Substitutions in a minibinder against a Brassicaceae MATH domain-containing protein

Target, a MATH domain-containing protein (possibly a single domain of it): MVLKVYPNGDGVGVGNSLSLYLLSESNEKDYVRAKLRVLNQVPSNNVEKQVEGWPNAAENGWGFEKFIPLADLKDASKGFVVEDLLEVEVEIIAFSKTDSF

Starting binder, 88 residues: MVLVRFDLRDRRIVVEAPYADAEKARRFARRFERTLAELERELPGAVADVEAELEERDGRLINVFRFTINPRVDGIELPVPLPSELNQ

The two are predicted to dock like this:
């Protein structure tokens, strides 16, 4: 698995949002469920979104072009960026291989 | 769980991945370093000052990777260990 992070955005998120994705490196019929997070560094809520799927040739990655607005990252009162530090986290919740046939 | 810490001023990135097995941790560290070397080959100057360490915290082994990313790099691809690679 590969985590892709675009701090200044990807696709429709360019210049507006951080983009965050999880990609499979395998052509196998695997099941993946994972949580992607931008961490809040004050006593407040993280931004957390779940991705889930079966990788295949047409779709081997899941995520969000608009994971969190850059305006929120730039707002020091919101606690996502503290002393110029940003924390991103990925947690694989479930992973299983599917036997074909 | 993989934690990625970005210093937005210095463009320094720290990646932390916990392991219970030092052999699996070293294999993942080699994979991680190879991934960064491939990025540098594809985009010369993309990555600088690469460091890899294995630390122990609270009875867990933590792979710690540190590197600097060029501002021209729009996004970064980081290997993530599977749960089976973290197994005891």
């Amino acid at each position: 698995m590969v985590l892709k992070v675009y701090p200044n955005g990807d696709g429709v998120g360019v210049g507006n949002s951080l983009s965050l994705y999880l990609l499979s490196e395998s052509n196998e019929k695997d099941y993946v469920r994972a949580k992607l997070r931008v961490l809040n560094q004050v006593p407040s809520n993280n931004v957390e979104k779940q991705v889930e799927g079966w990788p295949n040739a047409a779709e081997n990655g899941w995520g969000f072009e608009k994971f969190i607005p850059l305006a929120d990252l730039k707002d020091a009162s919101k606690g996502f960026v503290v002393e110029d530090l940003l924390e991103v986290e990925v947690e694989i919740i479930a992973f299983s291989k599917t036997d074909s046939f | 769980m993989v934690l990625v810490r970005f210093d937005l001023r210095d463009r320094r990135i720290v990646v932390e991945a916990p392991y219970a097995d030092a052999e699996k941790a070293r294999r993942f560290a080699r994979r991680f370093e190879r991934t960064l070397a491939e990025l540098e080959r594809e985009l010369p100057g993309a990555v600088a000052d690469v460091e890899a360490e294995l630390e122990e915290r609270d009875g867990r082994l933590i792979n710690v990777f540190r590197f600097t990313i060029n501002p021209r790099v729009d996004g970064i691809e980081l290997p993530v260990p599977l749960p089976s690679e973290l197994n005891q």

The site centred on two stretches of the target, Met1 to Pro7 and Asp84 to Phe95. The binder's first strand paired with the latter through backbone hydrogen bonds, and its fifth strand and following loop paired with the former. All structures and binding effects described here were computed, and none was measured.

1. V2R, F6Y and D7S were applied to the starting binder, the initial working design. Binder Val2 had hydrogen-bonded to target Val90, Phe6 had contacted Val5, Pro7, Leu86 and Val88, and Asp7 had touched Leu85. The variant was a weaker predicted binder and was dropped. Arg2 packed against target Val90 and Ser7 bonded to Asp84, but Tyr6 retained packing only with Pro7. Its hydroxyl may have suited this nonpolar patch poorly.

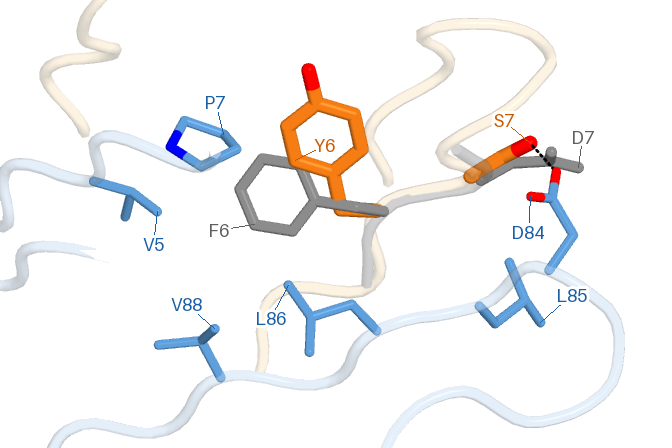
F6Y and D7S near target Val5, Pro7, Asp84 and Leu86, with old side chains gray, new ones orange and target residues blue. In every panel, a dashed line is a polar contact in that particular model; the description keeps to bonds found in a majority of the models.

2. M1W and L78I replaced binder Met1, which lay against target Glu89, and Leu78, whose backbone paired with Leu3. The modelled interface became weaker, and neither substitution was kept. Both contacts survived, but packing against target Met1 and Leu86 diminished elsewhere, suggesting that the new shapes disturbed the surrounding fit.

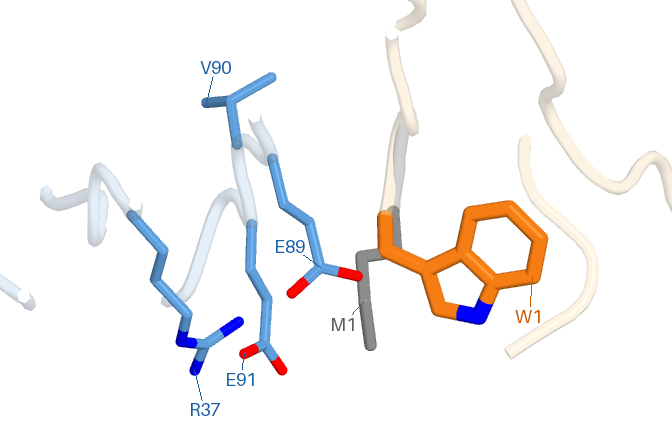
M1W beside target Arg37, Glu89, Val90 and Glu91.

3. L3F, F6Q and E77N altered the binder's peripheral Leu3, its Phe6 in the nonpolar patch, and Glu77, which formed a salt bridge with target Lys4. Introducing them lowered predicted binding, and they were discarded. The binder adopted another pose, with Phe3 and Gln6 lacking stable contacts and Asn77 touching target Val2 and Lys4 without the bridge. Lost hydrophobic packing and lost charge pairing were both plausible causes.

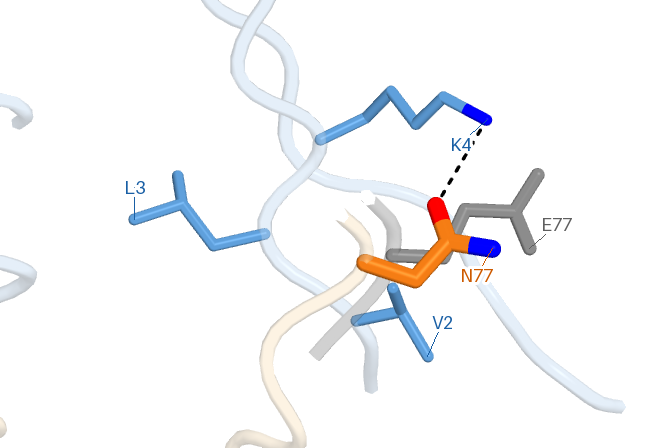
E77N beside target Val2, Leu3 and Lys4.

4. V2T and F6L changed the binder residues whose backbones paired with target Val90 and Leu86. Predicted affinity rose, and the variant became the working design. Both backbone bonds remained. Leu6 packed only against target Pro7, while binder Val4 gained contact with Val88 and Arg5 with Leu85. The smaller leucine may have let the strand settle differently, although its effect was not separated from that of Thr2.

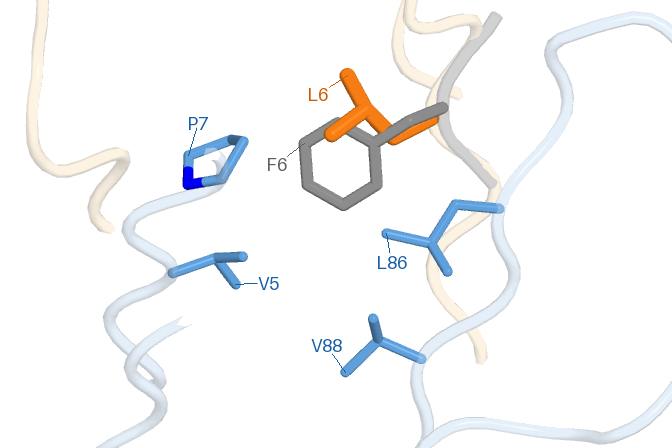
F6L among target Val5, Pro7, Leu86 and Val88.

5. D10T, V50F and D74E fell in binder loops, where Asp10 and Val50 had no persistent target contact and Asp74 rested against target Tyr6. The variant was a stronger predicted binder than the working design, and all three substitutions were carried forward. Thr10 and Phe50 stayed off the interface and Glu74 only grazed it, so the contacts did not explain the gain.

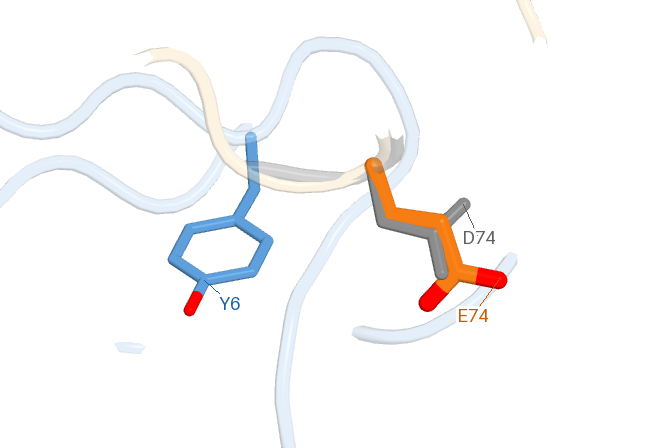
D74E beside target Tyr6.

6. D7N and E33A removed charges from binder Asp7, close to the likewise negative target Asp84, and Glu33, outside the interface. The modelled interface became neither clearly stronger nor weaker, and the working design stood. Asn7 packed against target Asp84, and the result suggested that the earlier repulsion had cost little.

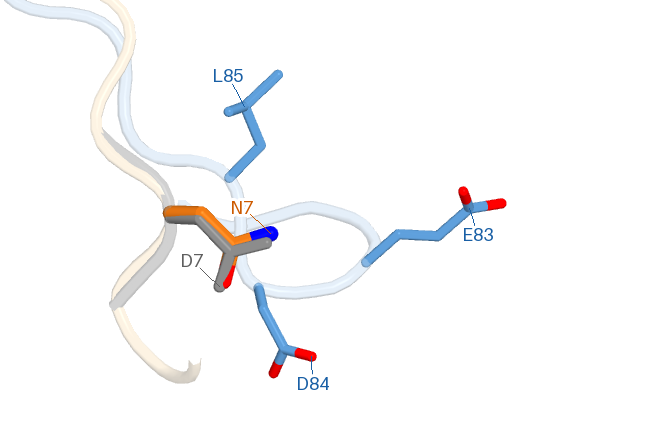
D7N near target Glu83, Asp84 and Leu85.

7. L6G, L8E and R9K replaced binder Leu6, which touched target Pro7, Leu8, which sat against Val81 and Leu86, and Arg9, which bridged to Asp84. Introducing them sharply lowered predicted binding, and they were rejected. The pose changed, and none of the new residues held a stable contact. Removing one leucine side chain and placing a charge where the other met nonpolar residues probably undermined this end of the strand.

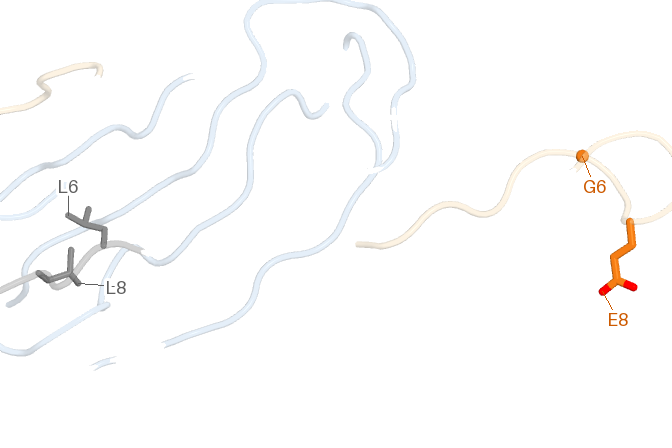
L8E and L6G, with the previous binder superimposed on the new pose.

8. L3P, V4L and P83I affected the binder's marginally contacting Leu3, its Val4, paired with and packed against target Val88, and Pro83, which touched Ile92. Predicted affinity fell steeply, and the variant was dropped. Ile83 reached target Ile92 to Ala94, but Leu4 kept only its backbone bond and binder Arg5 lost its bridge to Glu87. Proline, which fits strand geometry poorly, was a likely contributor.

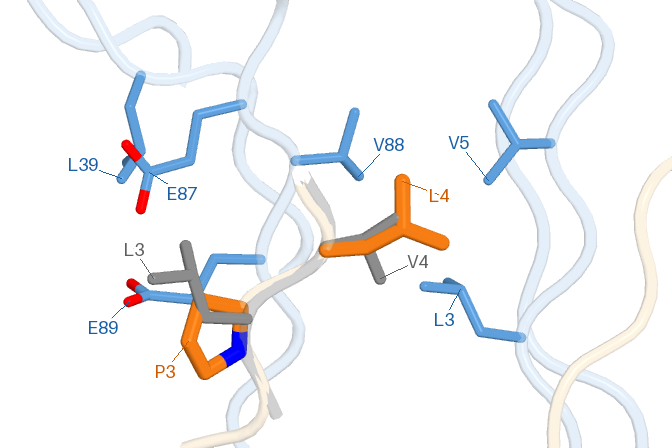
V4L and L3P near target Leu3, Val5, Leu39 and Glu87 to Glu89.

9. M1N, L8R and R9N changed binder Met1, which touched target Glu89 and Glu91, Leu8, beside Val81 and Leu86, and Arg9, the partner of Asp84. The variant was a weaker predicted binder and was not retained. Asn1 added a hydrogen bond to target Glu89 and Arg8 preserved the leucine's contacts, but Asn9 formed no salt bridge. That loss, or the charge of Arg8 against nonpolar residues, may have outweighed the new bond.

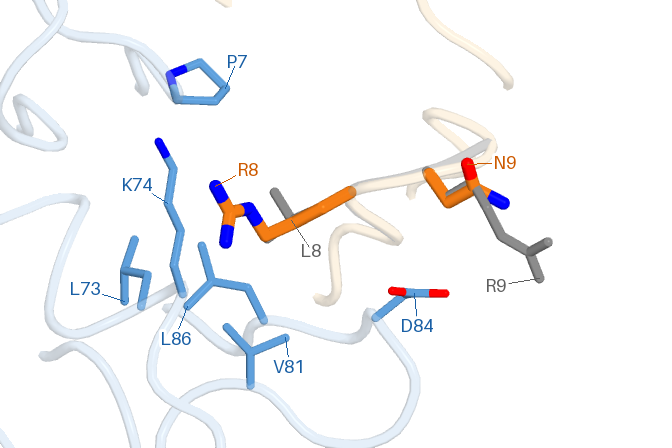
L8R and R9N near target Val81, Asp84 and Leu86.

10. L6F, R11L and V80F replaced binder Leu6 and Arg11, both near target Pro7, and Val80, which contacted Met1, Leu3 and Val90. The computed interface became weaker, leaving the working design unchanged. Both phenylalanines reached more of the target, whereas Leu11 made no lasting contact. Binder Val4 and Ile76 lost their packing against target Val88 and Pro7, so the rings may have displaced other parts of the interface.

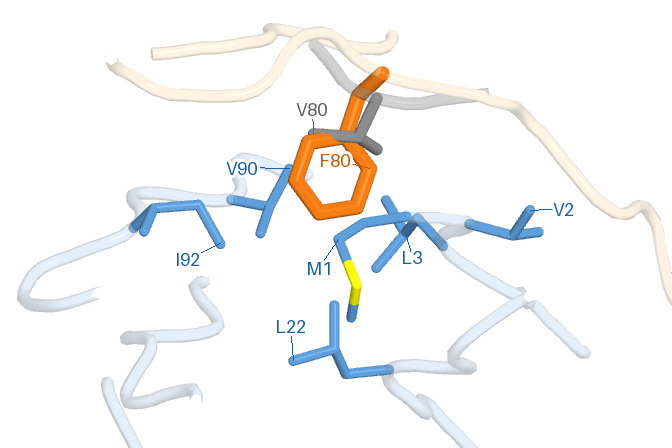
V80F among target Met1, Val2, Leu3, Leu22, Val90 and Ile92.

11. I76M, E77L and L82F altered binder Ile76, against target Pro7, Glu77, bridged to Lys4, and Leu82, against Met1 and Phe95. Introducing them lowered expected binding, and they were set aside. The new residues kept the same partners, but the salt bridge disappeared and binder Leu6 lost contact with Pro7. As in variant 3, the missing negative charge was a plausible cause.

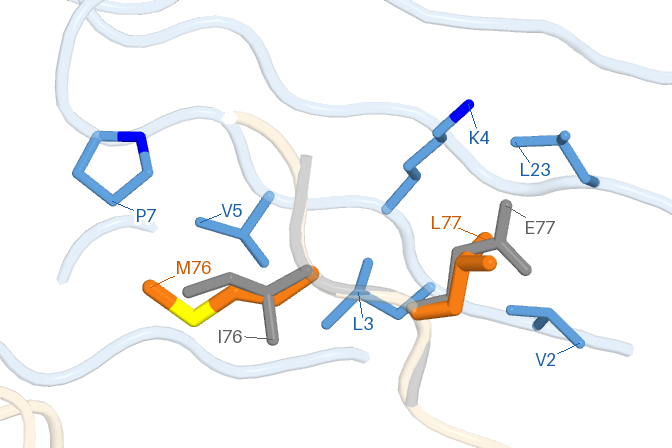
E77L and I76M near target Val2, Lys4, Val5 and Pro7.

12. R5Y and R31H replaced binder arginines that formed salt bridges with target Glu87 and Glu25, respectively. Predicted affinity stayed about where it was, and the arginines were retained. Tyr5 still lay against target Leu85 and Glu87, and His31 hydrogen-bonded to Glu25. These bridges therefore appeared replaceable by packing and polar contact.

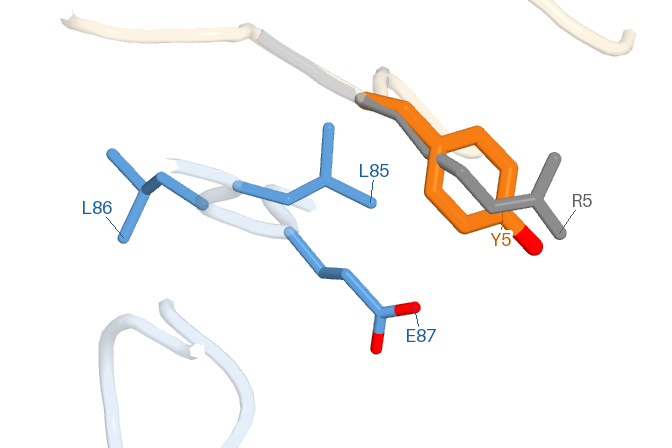
R5Y beside target Leu85, Leu86 and Glu87.

13. G75L and E77F changed binder Gly75, which skirted target Lys4 to Tyr6, and Glu77, the charge partner of Lys4. The variant was a weaker predicted binder and was discarded. Leu75 packed against target Lys4 and Tyr6, while Phe77 touched only Val2. Added nonpolar contact apparently did not compensate for the lost salt bridge.

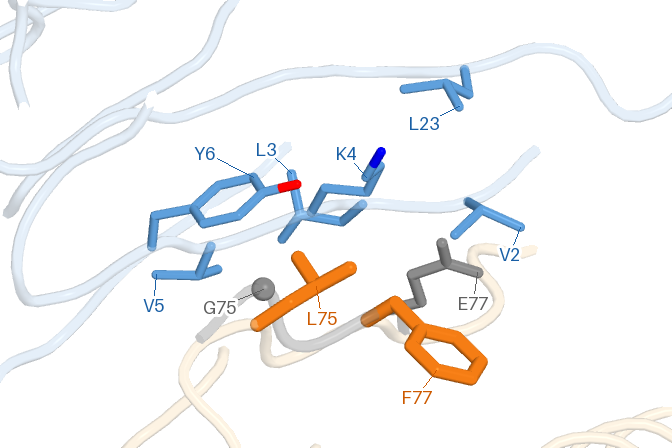
E77F and G75L near target Val2, Lys4 and Tyr6.

14. V4I, D7S and E74D altered binder Val4, against target Val88, Asp7, near Asp84, and Glu74, loosely adjoining Tyr6. The modelled interface remained about as strong, and the substitutions were not adopted. Ile4 additionally reached target Leu3, Ser7 hydrogen-bonded to Asp84, and Asp74 contacted Tyr6. These positions seemed to tolerate modest changes, although the extra contacts brought no clear benefit.

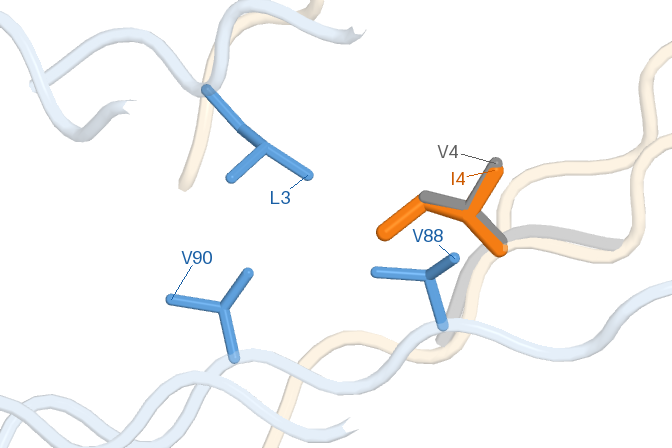
V4I among target Leu3, Val88 and Val90.

15. T2R, E74L and I76Y replaced binder Thr2, paired with target Val90, the peripheral Glu74, and Ile76, which bonded to Val5 and touched Pro7. Introducing them lowered predicted binding, and they were not kept. The backbone bonds persisted and Tyr76 added packing against target Val5, but binder Leu6 lost contact with Pro7. Crowding by the ring may have contributed, as may Arg2, also present in variant 1.

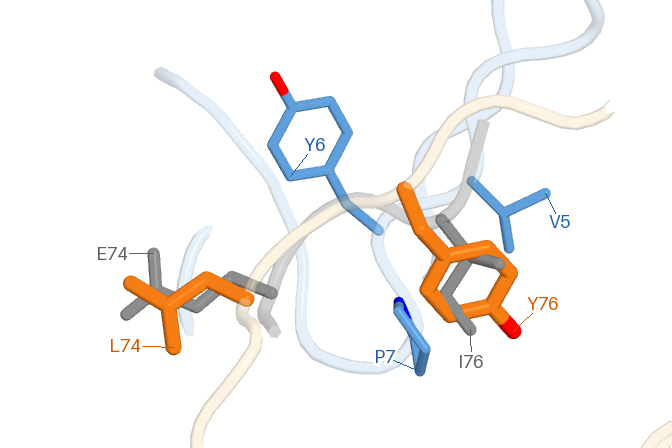
I76Y and E74L beside target Val5, Tyr6 and Pro7.

16. M1I, R11F and R31I changed binder Met1, against target Glu89 and Glu91, Arg11, which brushed Pro7, and Arg31, bridged to Glu25. Predicted affinity fell greatly, and the variant was rejected. Ile1 and Ile31 held no stable contacts, and Phe11 only grazed target Val5 and Leu86. Unlike the histidine of variant 12, Ile31 offered Glu25 no polar partner, which may have accounted for part of the loss.

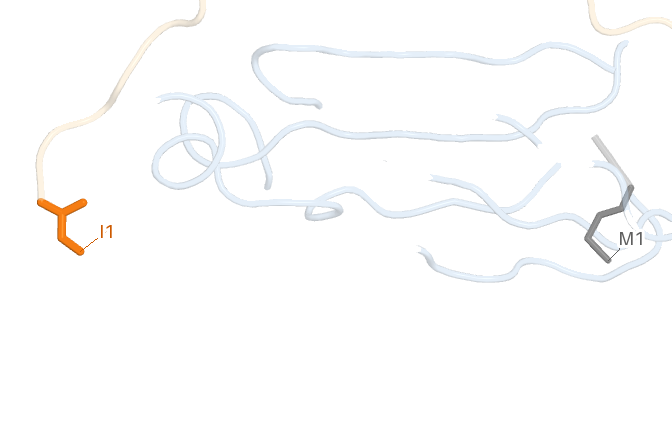
M1I, with the previous binder superimposed on the new pose.

The best predicted design was variant 5, which carried V2T, F6L, D10T, V50F and D74E and had a confidently modelled interface: MTLVRLDLRTRRIVVEAPYADAEKARRFARRFERTLAELERELPGAVADFEAELEERDGRLINVFRFTINPRVEGIELPVPLPSELNQ

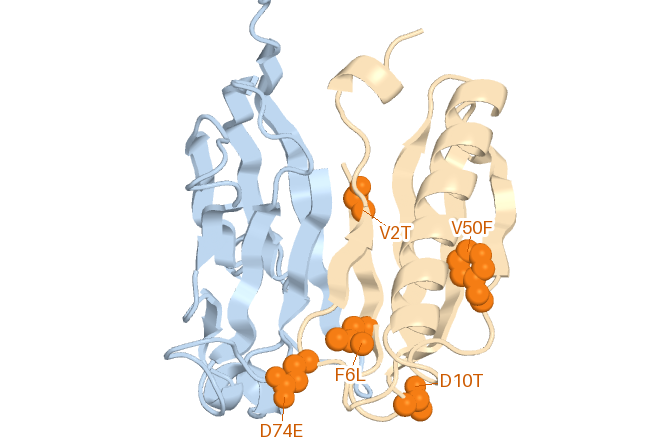
The final complex, with the target pale blue, the binder pale orange and side chains differing from the start as orange spheres.

Overall, the predictions favored a binder that paired its backbone with both target stretches, through binder positions 2, 4, 6 and 8 on one side and 76, 78 and 80 on the other. Because substitutions were always combined, individual preferences remained inferences. The favored side chains were threonine at 2 and moderately sized aliphatic residues elsewhere: valine or isoleucine at 4, leucine at 6, 8 and 78, isoleucine at 76 and valine at 80. The predictions also favored binder Met1, Glu77 opposite target Lys4, Arg9 opposite target Asp84, and a hydrogen-bond donor at 31 for target Glu25, whereas binder positions 5 and 7 were more permissive. They disfavored variants with proline in the first strand, glycine or polar groups at 6, charge at 2 or 8, no acid at 77, or aromatic bulk at 6, 76 or 80, even when that bulk touched more of the target.